Researcher: The site on this DUF192 domain-containing protein from Chitinimonas mixes greasy side chains, exposed strand backbone and positive charges. How does a small binder cover the first, hydrogen-bond to the second and accommodate the third?

The target sequence is MRCHSAWSGAQRRIERVWLAETATERMQGLLGRPPLGENEAMLLKPCRLVHTLGMAYPLDLVFLDRHGRVRKLVQALRPARLAGCLAAQSTLELAAGRIAALGLVLGDVIELRPA

The starting minibinder, of 72 residues, is DEKEEKKEKIIEAIEEFAEKIAKKFGADVYFEFHGGDDEDFFAIIVEAEGEKAEEIFRKLYEYFEAILDEED

Modeller: Every structure and outcome here is a prediction, not a measurement. The binder's second strand pairs with the target backbone at Leu82, Gly84 and Leu86. Its second helix lies across target Leu49, His51, Leu53 and Leu82, and its first helix reaches Leu86.

Researcher: Take D40T/I44V/A53K/E71L. Binder Asp40 forms a salt bridge with target Arg71 and a backbone hydrogen bond with Leu86. Ile44 pairs with target Leu82, Ala53 grazes target Leu53, and Glu71 has no steady partner. Does this make a better binder?

Modeller: Yes, in prediction, and it becomes the running best. The salt bridge goes, but both backbone bonds stay. Thr40 packs against target Leu86, Val44 against Leu82, Lys53 against Leu53, and Leu71 against Arg48 and Leu86. Extra nonpolar contact probably helps, though no single substitution can be credited.

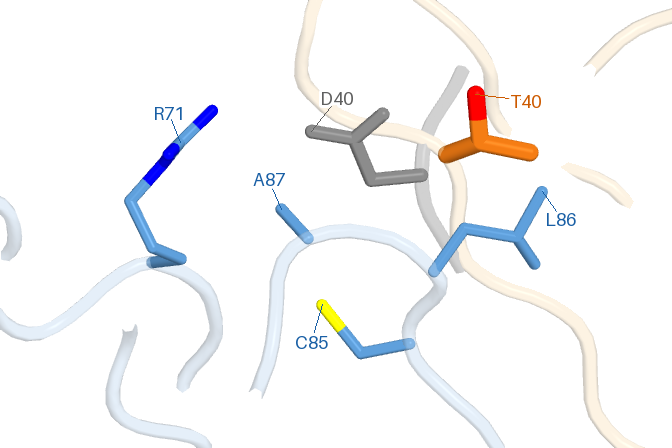
D40T near target Arg71 and Leu86, with the old side chain gray, the new one orange and target residues blue. These views use one predicted model apiece and draw its polar contacts as dashes; the text counts only contacts that most of the models share.

Researcher: In F41I/E54Y/D69E, binder Phe41 starts against target Phe63, Lys72, Val74 and Ala83, while Glu54 brushes target Leu53 and Asp69 brushes Arg48. Is this mutant worth pursuing?

Modeller: No, it is predicted to bind far worse. Tyr54 packs on target Leu53 and Glu69 changes little, but Ile41 keeps only Lys72. Shorter, branched isoleucine probably cannot cover the patch that the ring spans.

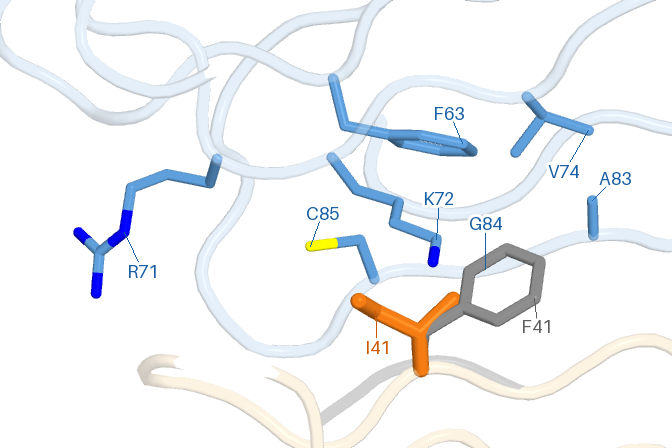
F41I beside target Phe63, Lys72, Val74 and Ala83.

Researcher: K7E/K53L replaces binder lysines resting on target Leu86 and Leu53, respectively. Is binding preserved?

Modeller: Preserved and improved, by prediction, so this is the new running best. Both positions keep their partners, and binder Val46 adds a backbone bond to target Ala80. Leucine may suit its nonpolar neighbor better, and shedding positive charge may help near an arginine-rich surface.

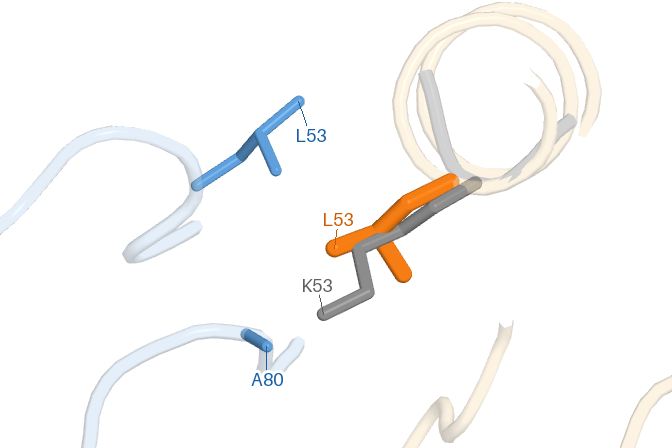
K53L with target Leu53 and Ala80.

Researcher: With E7D/L60H, the outgoing Glu7 touches target Leu86 and Leu60 touches target Leu82. Is recognition compromised?

Modeller: Yes, severely, in the model, and the running best stands. No reliable bound arrangement emerges, so there are no contacts to interpret. Polar histidine may disrupt hydrophobic packing, but the shorter aspartate could also contribute.

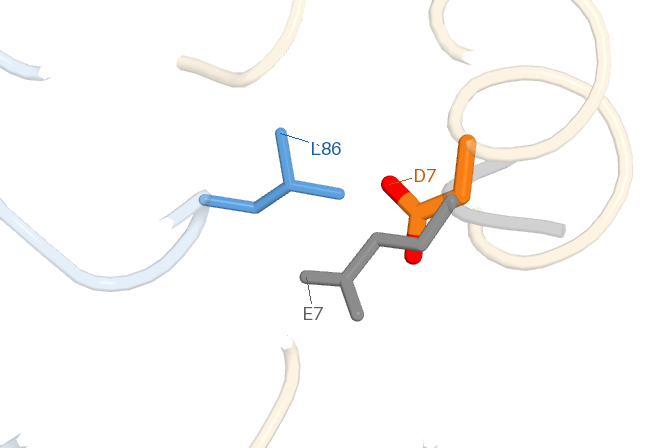
E7D beside target Leu86.

Researcher: Next is E54Y/L68K. Binder Glu54 skims target Leu53, while Leu68 packs on target Arg48 and Leu86, its backbone hydrogen-bonding to Arg48. A weaker or stronger partner?

Modeller: Much weaker, the predictions suggest. Tyr54 packs on target Leu53, but Lys68 only grazes Arg48, and binder Tyr61 and Val46 lose contacts. A positive charge replacing leucine beside arginine is a plausible cause, although E54Y also appears in an earlier losing mutant.

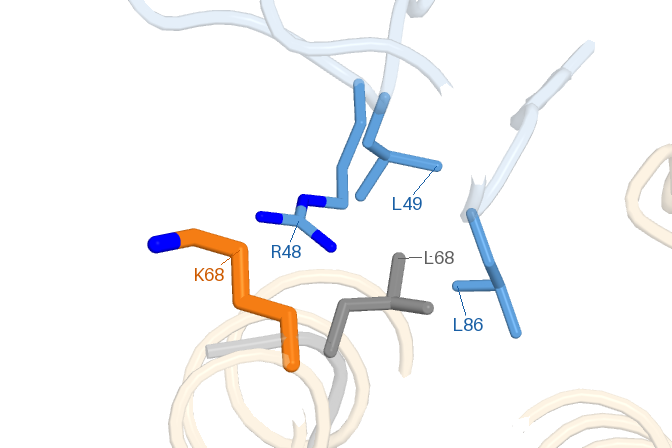
L68K among target Arg48, Leu49 and Leu86.

Researcher: E7S/F41A shrinks binder Glu7, on target Leu86, and Phe41, on the patch around target Phe63 and Val74. Does it make a better binder?

Modeller: No, a worse one is predicted. Ser7 hardly reaches target Leu86, Ala41 retains only Lys72, and binder Val46 loses its backbone bond. Uncovering that patch again looks costly.

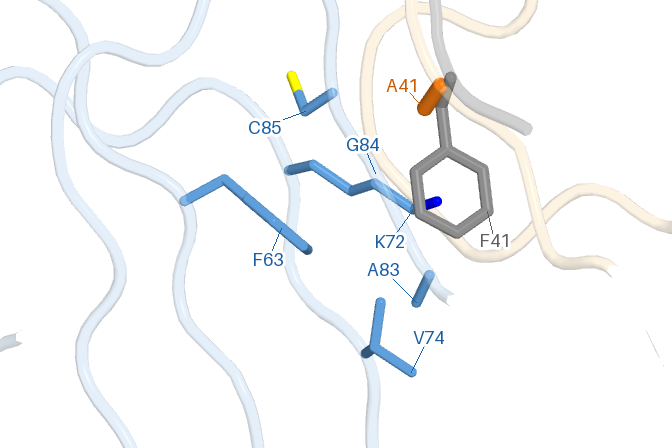
F41A facing target Phe63, Lys72, Val74 and Ala83.

Researcher: Consider E39V/A43E. Binder Glu39 makes a salt bridge with target Arg71 and touches Ala87; Ala43 has only glancing contact with Leu82 and Ala83. Is it worth pursuing?

Modeller: Yes, predicted binding improves, and it becomes the running best. Val39 makes only light contacts, but Glu43 packs on target Leu77 and forms a salt bridge with Arg81. The backbone of binder Asp38 also bonds to Arg71, while the Val46 bond lapses. An acid may be better placed here, and valine generally favors strands.

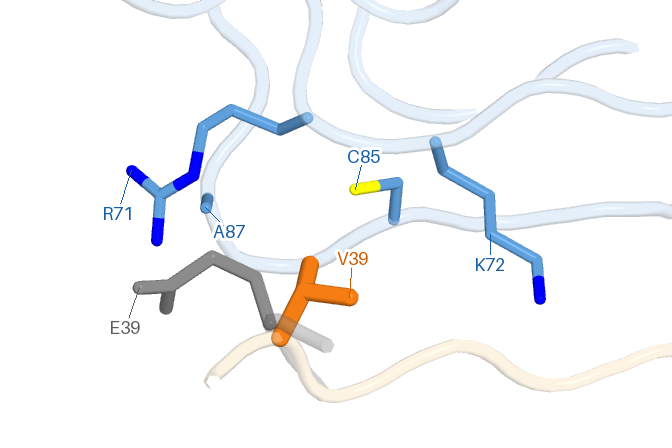
E39V near target Arg71, Lys72, Cys85 and Ala87.

Researcher: D38E/V39E/F42N alters that Asp38 and Val39, both by target Arg71, along with Phe42, which covers target Leu49, Gly84 and Leu86 and pairs with the Gly84 backbone. Is binding preserved?

Modeller: No, predicted binding falls sharply. None of the new residues holds a steady contact, and binder Thr40 and Phe41 lose interactions too. Since Glu39 is tolerated in earlier designs, I mainly suspect the loss of the ring that anchors the strand.

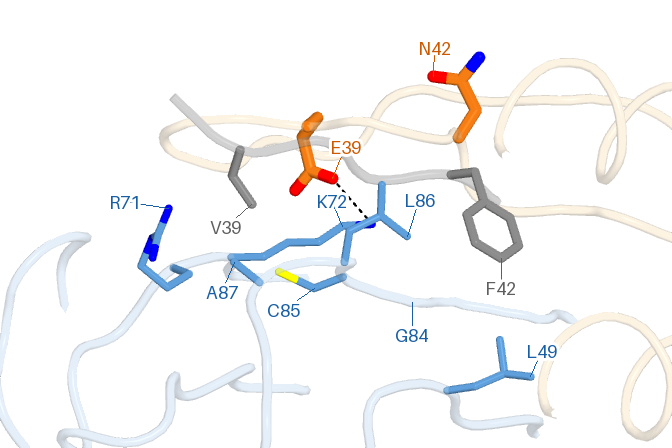
V39E and F42N with target Leu49, Arg71, Gly84 and Leu86.

Researcher: In F33E/F57M, binder Phe33 has no steady target contact, while Phe57 lies against target His51, Leu53, Ala80, Arg81 and Leu82. Does this compromise recognition?

Modeller: No, modelled recognition improves, giving a new running best. Glu33 stays off the interface, and Met57 keeps those partners except His51. Binder Val46 regains its bond to target Ala80, and binder Leu53 also reaches Ala80. Flexible methionine may let its neighbors settle, though F33E could act indirectly.

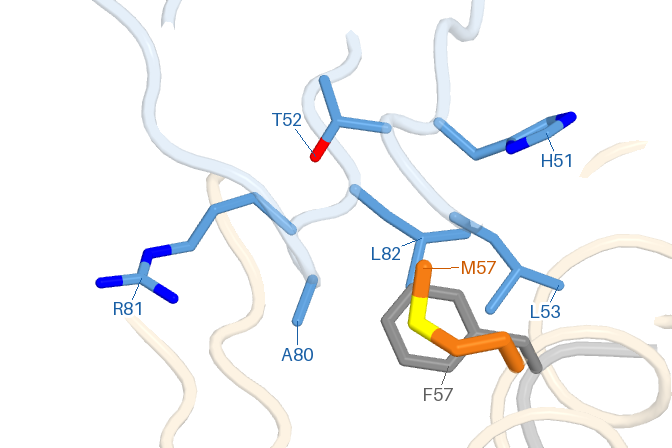
F57M amid target His51, Leu53, Ala80, Arg81 and Leu82.

Researcher: I45M/Y61H changes binder Ile45, on target Arg81, and Tyr61, on target Leu49, His51 and Leu82. Weaker or stronger?

Modeller: Apparently neither, in prediction, so it is not kept. Met45 and His61 hold the same partners, suggesting that a smaller ring can serve at 61.

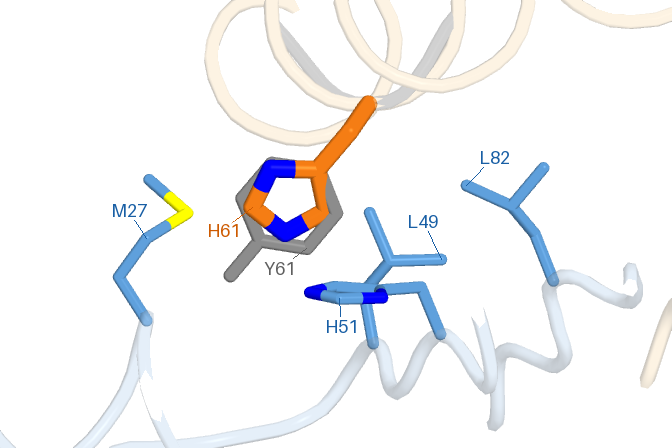
Y61H near target Leu49, His51 and Leu82.

Researcher: For I21M/T40P/E54A, binder Ile21 is off the interface, Thr40 packs and backbone-bonds with target Leu86, and Glu54 grazes target Leu53. Is the result a better binder?

Modeller: No, it is predicted to be about the same, and the running best stays. Met21 remains away from the target, and Ala54 packs on target Leu53. Pro40 keeps both interactions; proline has no amide hydrogen, so the bond presumably uses its carbonyl.

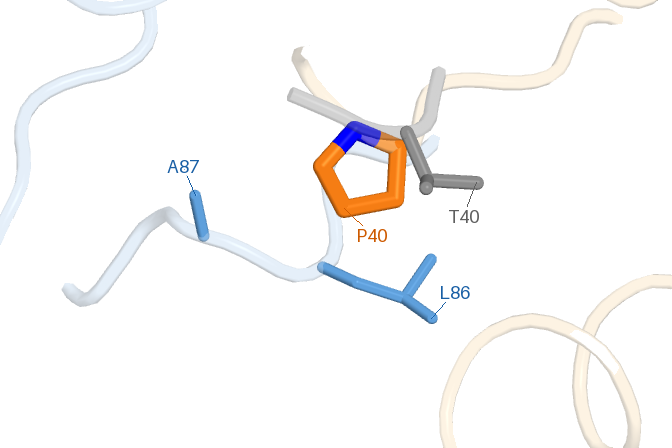
T40P beside target Leu86 and Ala87.

Researcher: D37W/L53Y/D72Y replaces binder Asp37, which skims target Leu106; Leu53, on target Leu53 and Ala80; and Asp72, salt-bridged to target Arg48. Is it worth pursuing?

Modeller: No, it is expected to bind far worse. Trp37 finds no steady partner, Tyr72 loses the salt bridge, and Tyr53 keeps its contacts while binder Val46 loses its bond. Crowding or the removal of two acids could be responsible.

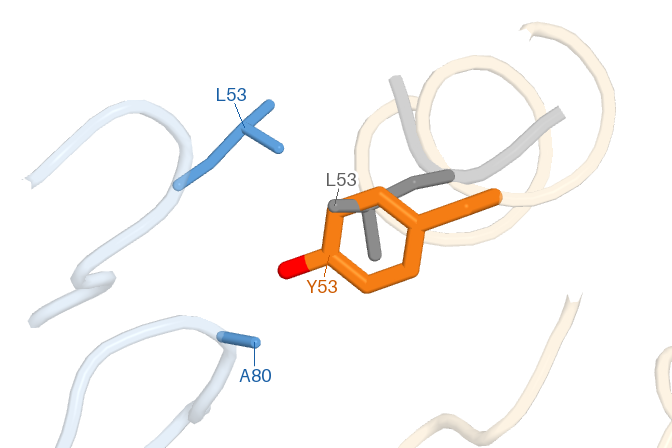
L53Y against target Leu53 and Ala80.

Researcher: Now F42R/L53I/L68A/D69Q. Binder Phe42 and Leu68 both cover target Leu49 and Leu86, binder Leu53 meets target Leu53 and Ala80, and Asp69 brushes Arg48. Is binding preserved?

Modeller: No, it is greatly reduced in the prediction. Arg42 and Gln69 have no steady contacts, Ile53 only grazes target Ala80, and Ala68 keeps just its backbone bond. Binder Thr40 also comes off Leu86. Stripping nonpolar cover from the target leucines probably loosens the strand pairing.

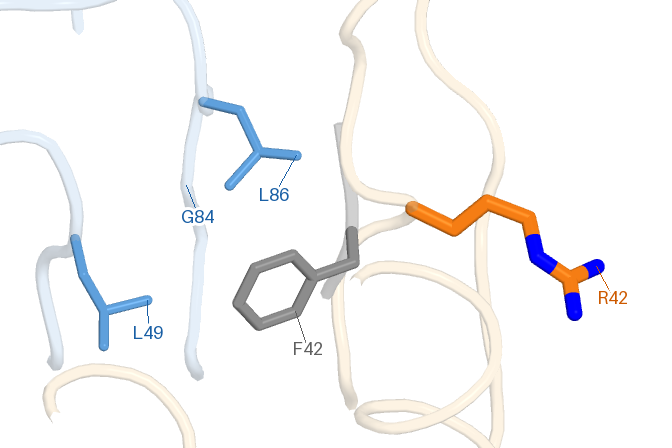
F42R near target Leu49, Gly84 and Leu86.

Researcher: F41K/E54V/M57F involves binder Phe41 on the target's Phe63 patch, Glu54 at the edge of target Leu53, and Met57 on target Leu53 and Ala80 through Leu82. Does recognition suffer?

Modeller: Yes, heavily, as modelled. Lys41 hydrogen-bonds to the backbone of target Arg71 and touches Lys72, but abandons the nonpolar patch. Val54 changes little, Phe57 regains target His51, and binder Glu43 and Val46 lose their bonds to Arg81 and Ala80. Phe57 is present in earlier running bests, so F41K seems the main suspect.

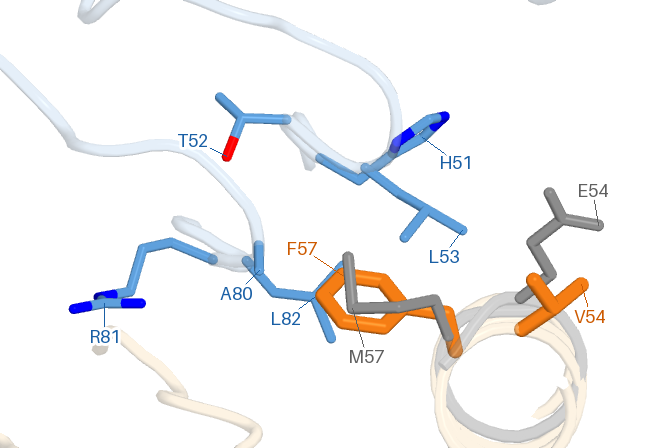
M57F and E54V with target His51, Leu53, Ala80 and Leu82.

Researcher: In A18V/D38G/L53A/E62A, binder Ala18 and Glu62 lack steady contacts, Asp38 grazes target Arg71, and Leu53 packs on target Leu53 and Ala80. A weaker or stronger partner?

Modeller: Neither, the prediction says, and it is not carried forward. Val18 and Ala62 stay clear, Gly38 still grazes target Arg71, and Ala53 makes only faint contact. Leucine at binder position 53 thus seems dispensable, unless gains elsewhere, such as a salt bridge from binder Glu65 to target Arg26, compensate.

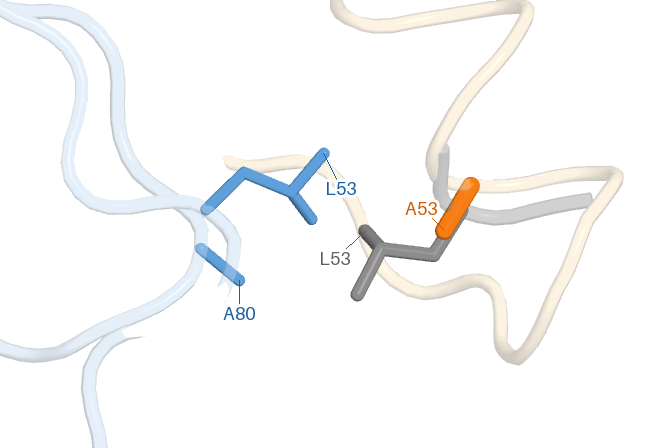
L53A opposite target Leu53 and Ala80.

Researcher: E7M/L60Q/L68F changes binder Glu7 on target Leu86, Leu60 on Leu82, and Leu68 on Leu49 and Leu86. Does it make a better binder?

Modeller: No, a far worse one by prediction. Met7 and binder Ile11 leave target Leu86, yet Gln60 still touches Leu82, and Phe68 keeps its partners while adding packing on Arg48. Contacts alone do not settle the cause; a polar amide at 60 or excess bulk at 68 may distort the fit.

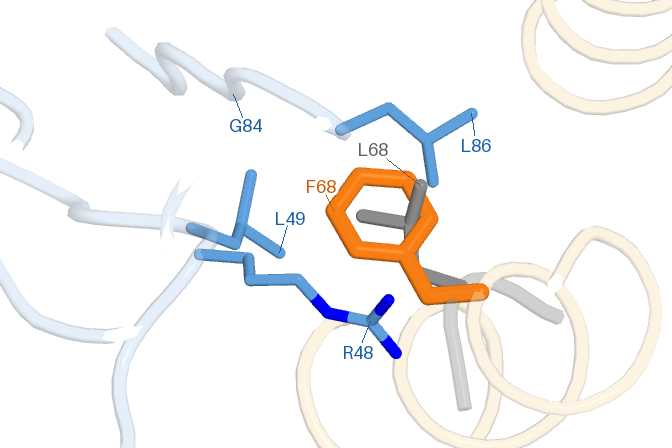
L68F among target Arg48, Leu49 and Leu86.

Researcher: For G36E/I45A/D69A, binder Gly36 has no steady partner, Ile45 rests on target Arg81, and Asp69 skims Arg48. Is this one worth pursuing?

Modeller: Yes, it is predicted to bind better and becomes the running best. Glu36 lightly touches target Lys72, Ala45 still meets Arg81, Ala69 is out of contact, and binder Glu65 gains Leu49. These small shifts hardly explain the gain; alanine may stabilize the helix, or Glu36 may add electrostatic attraction.

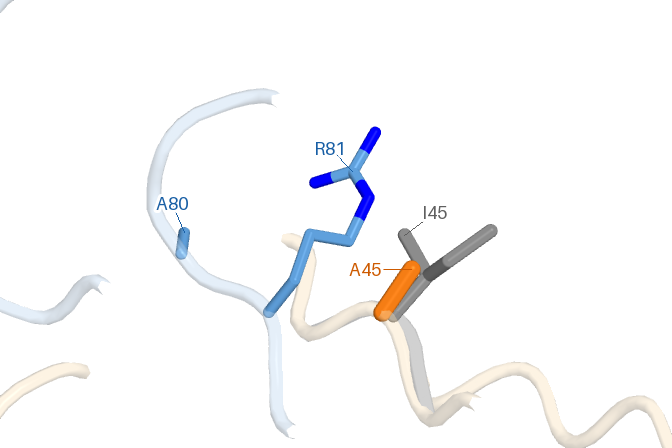
I45A beside target Ala80 and Arg81.

Researcher: With E54Q/A69V/L71E, binder Glu54 starts on target Leu53, Ala69 touches nothing steadily, and Leu71 packs on target Arg48 and Leu86. Is binding preserved?

Modeller: No, predicted binding is reduced, so it is dropped. Gln54 only grazes target Leu53, and neither Val69 nor Glu71 holds a contact. Despite the nearby arginine, position 71 seems to prefer nonpolar packing, consistent with the earlier gain that includes E71L.

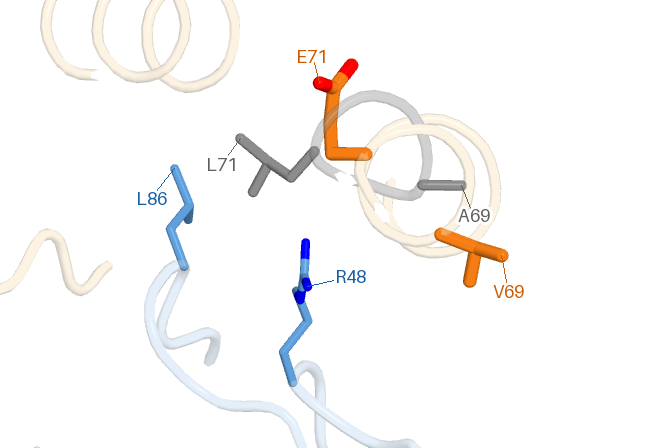
L71E and A69V near target Arg48 and Leu86.

Researcher: Which design is best overall, and what does this target want?

Modeller: The best is the G36E/I45A/D69A mutant, which inherits D40T/I44V/A53K/E71L, K7E/K53L, E39V/A43E and F33E/F57M. It is predicted to bind far better than the start, with a confidently modelled interface.

Its sequence is DEKEEKEEKIIEAIEEFAEKIAKKFGADVYFEEHGEDDVTFFEVAVEAEGEKLEEIMRKLYEYFEAILAELD

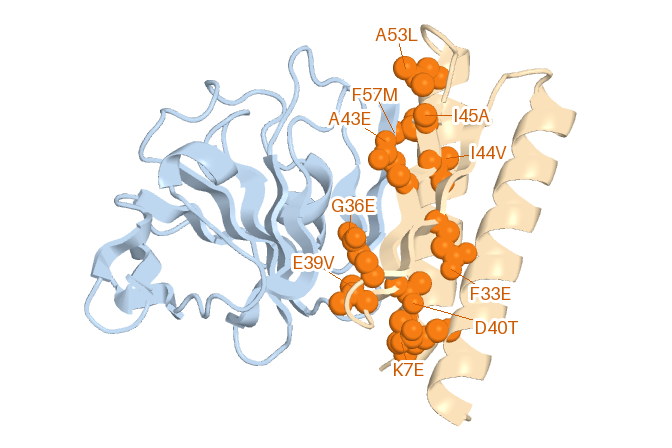
The final complex, with the target pale blue, the binder pale orange and side chains differing from the start as orange spheres.

Modeller: The predictions favor a binder strand whose positions 40, 42, 44 and 46 pair with the target backbone at Leu86, Gly84, Leu82 and Ala80. That strand carries Phe41 over target Phe63 and Val74, and Phe42 over target Leu49 and Leu86. On the binder helix, they favor methionine at 57, a ring at 61 and leucines at 60, 68 and 71, covering the target's leucines. Acids fit at binder 43 and 72, opposite target Arg81 and Arg48, and glutamate is the best-supported choice at 7. Binder positions 40 and 45 accept varied side chains.

They disfavor replacing Phe41 or Phe42, putting polar groups at 60 or 71, and swapping Leu68 for a charged, tiny or bulky residue. Because the substitutions come in groups, the warnings that recur across mutants deserve the most weight.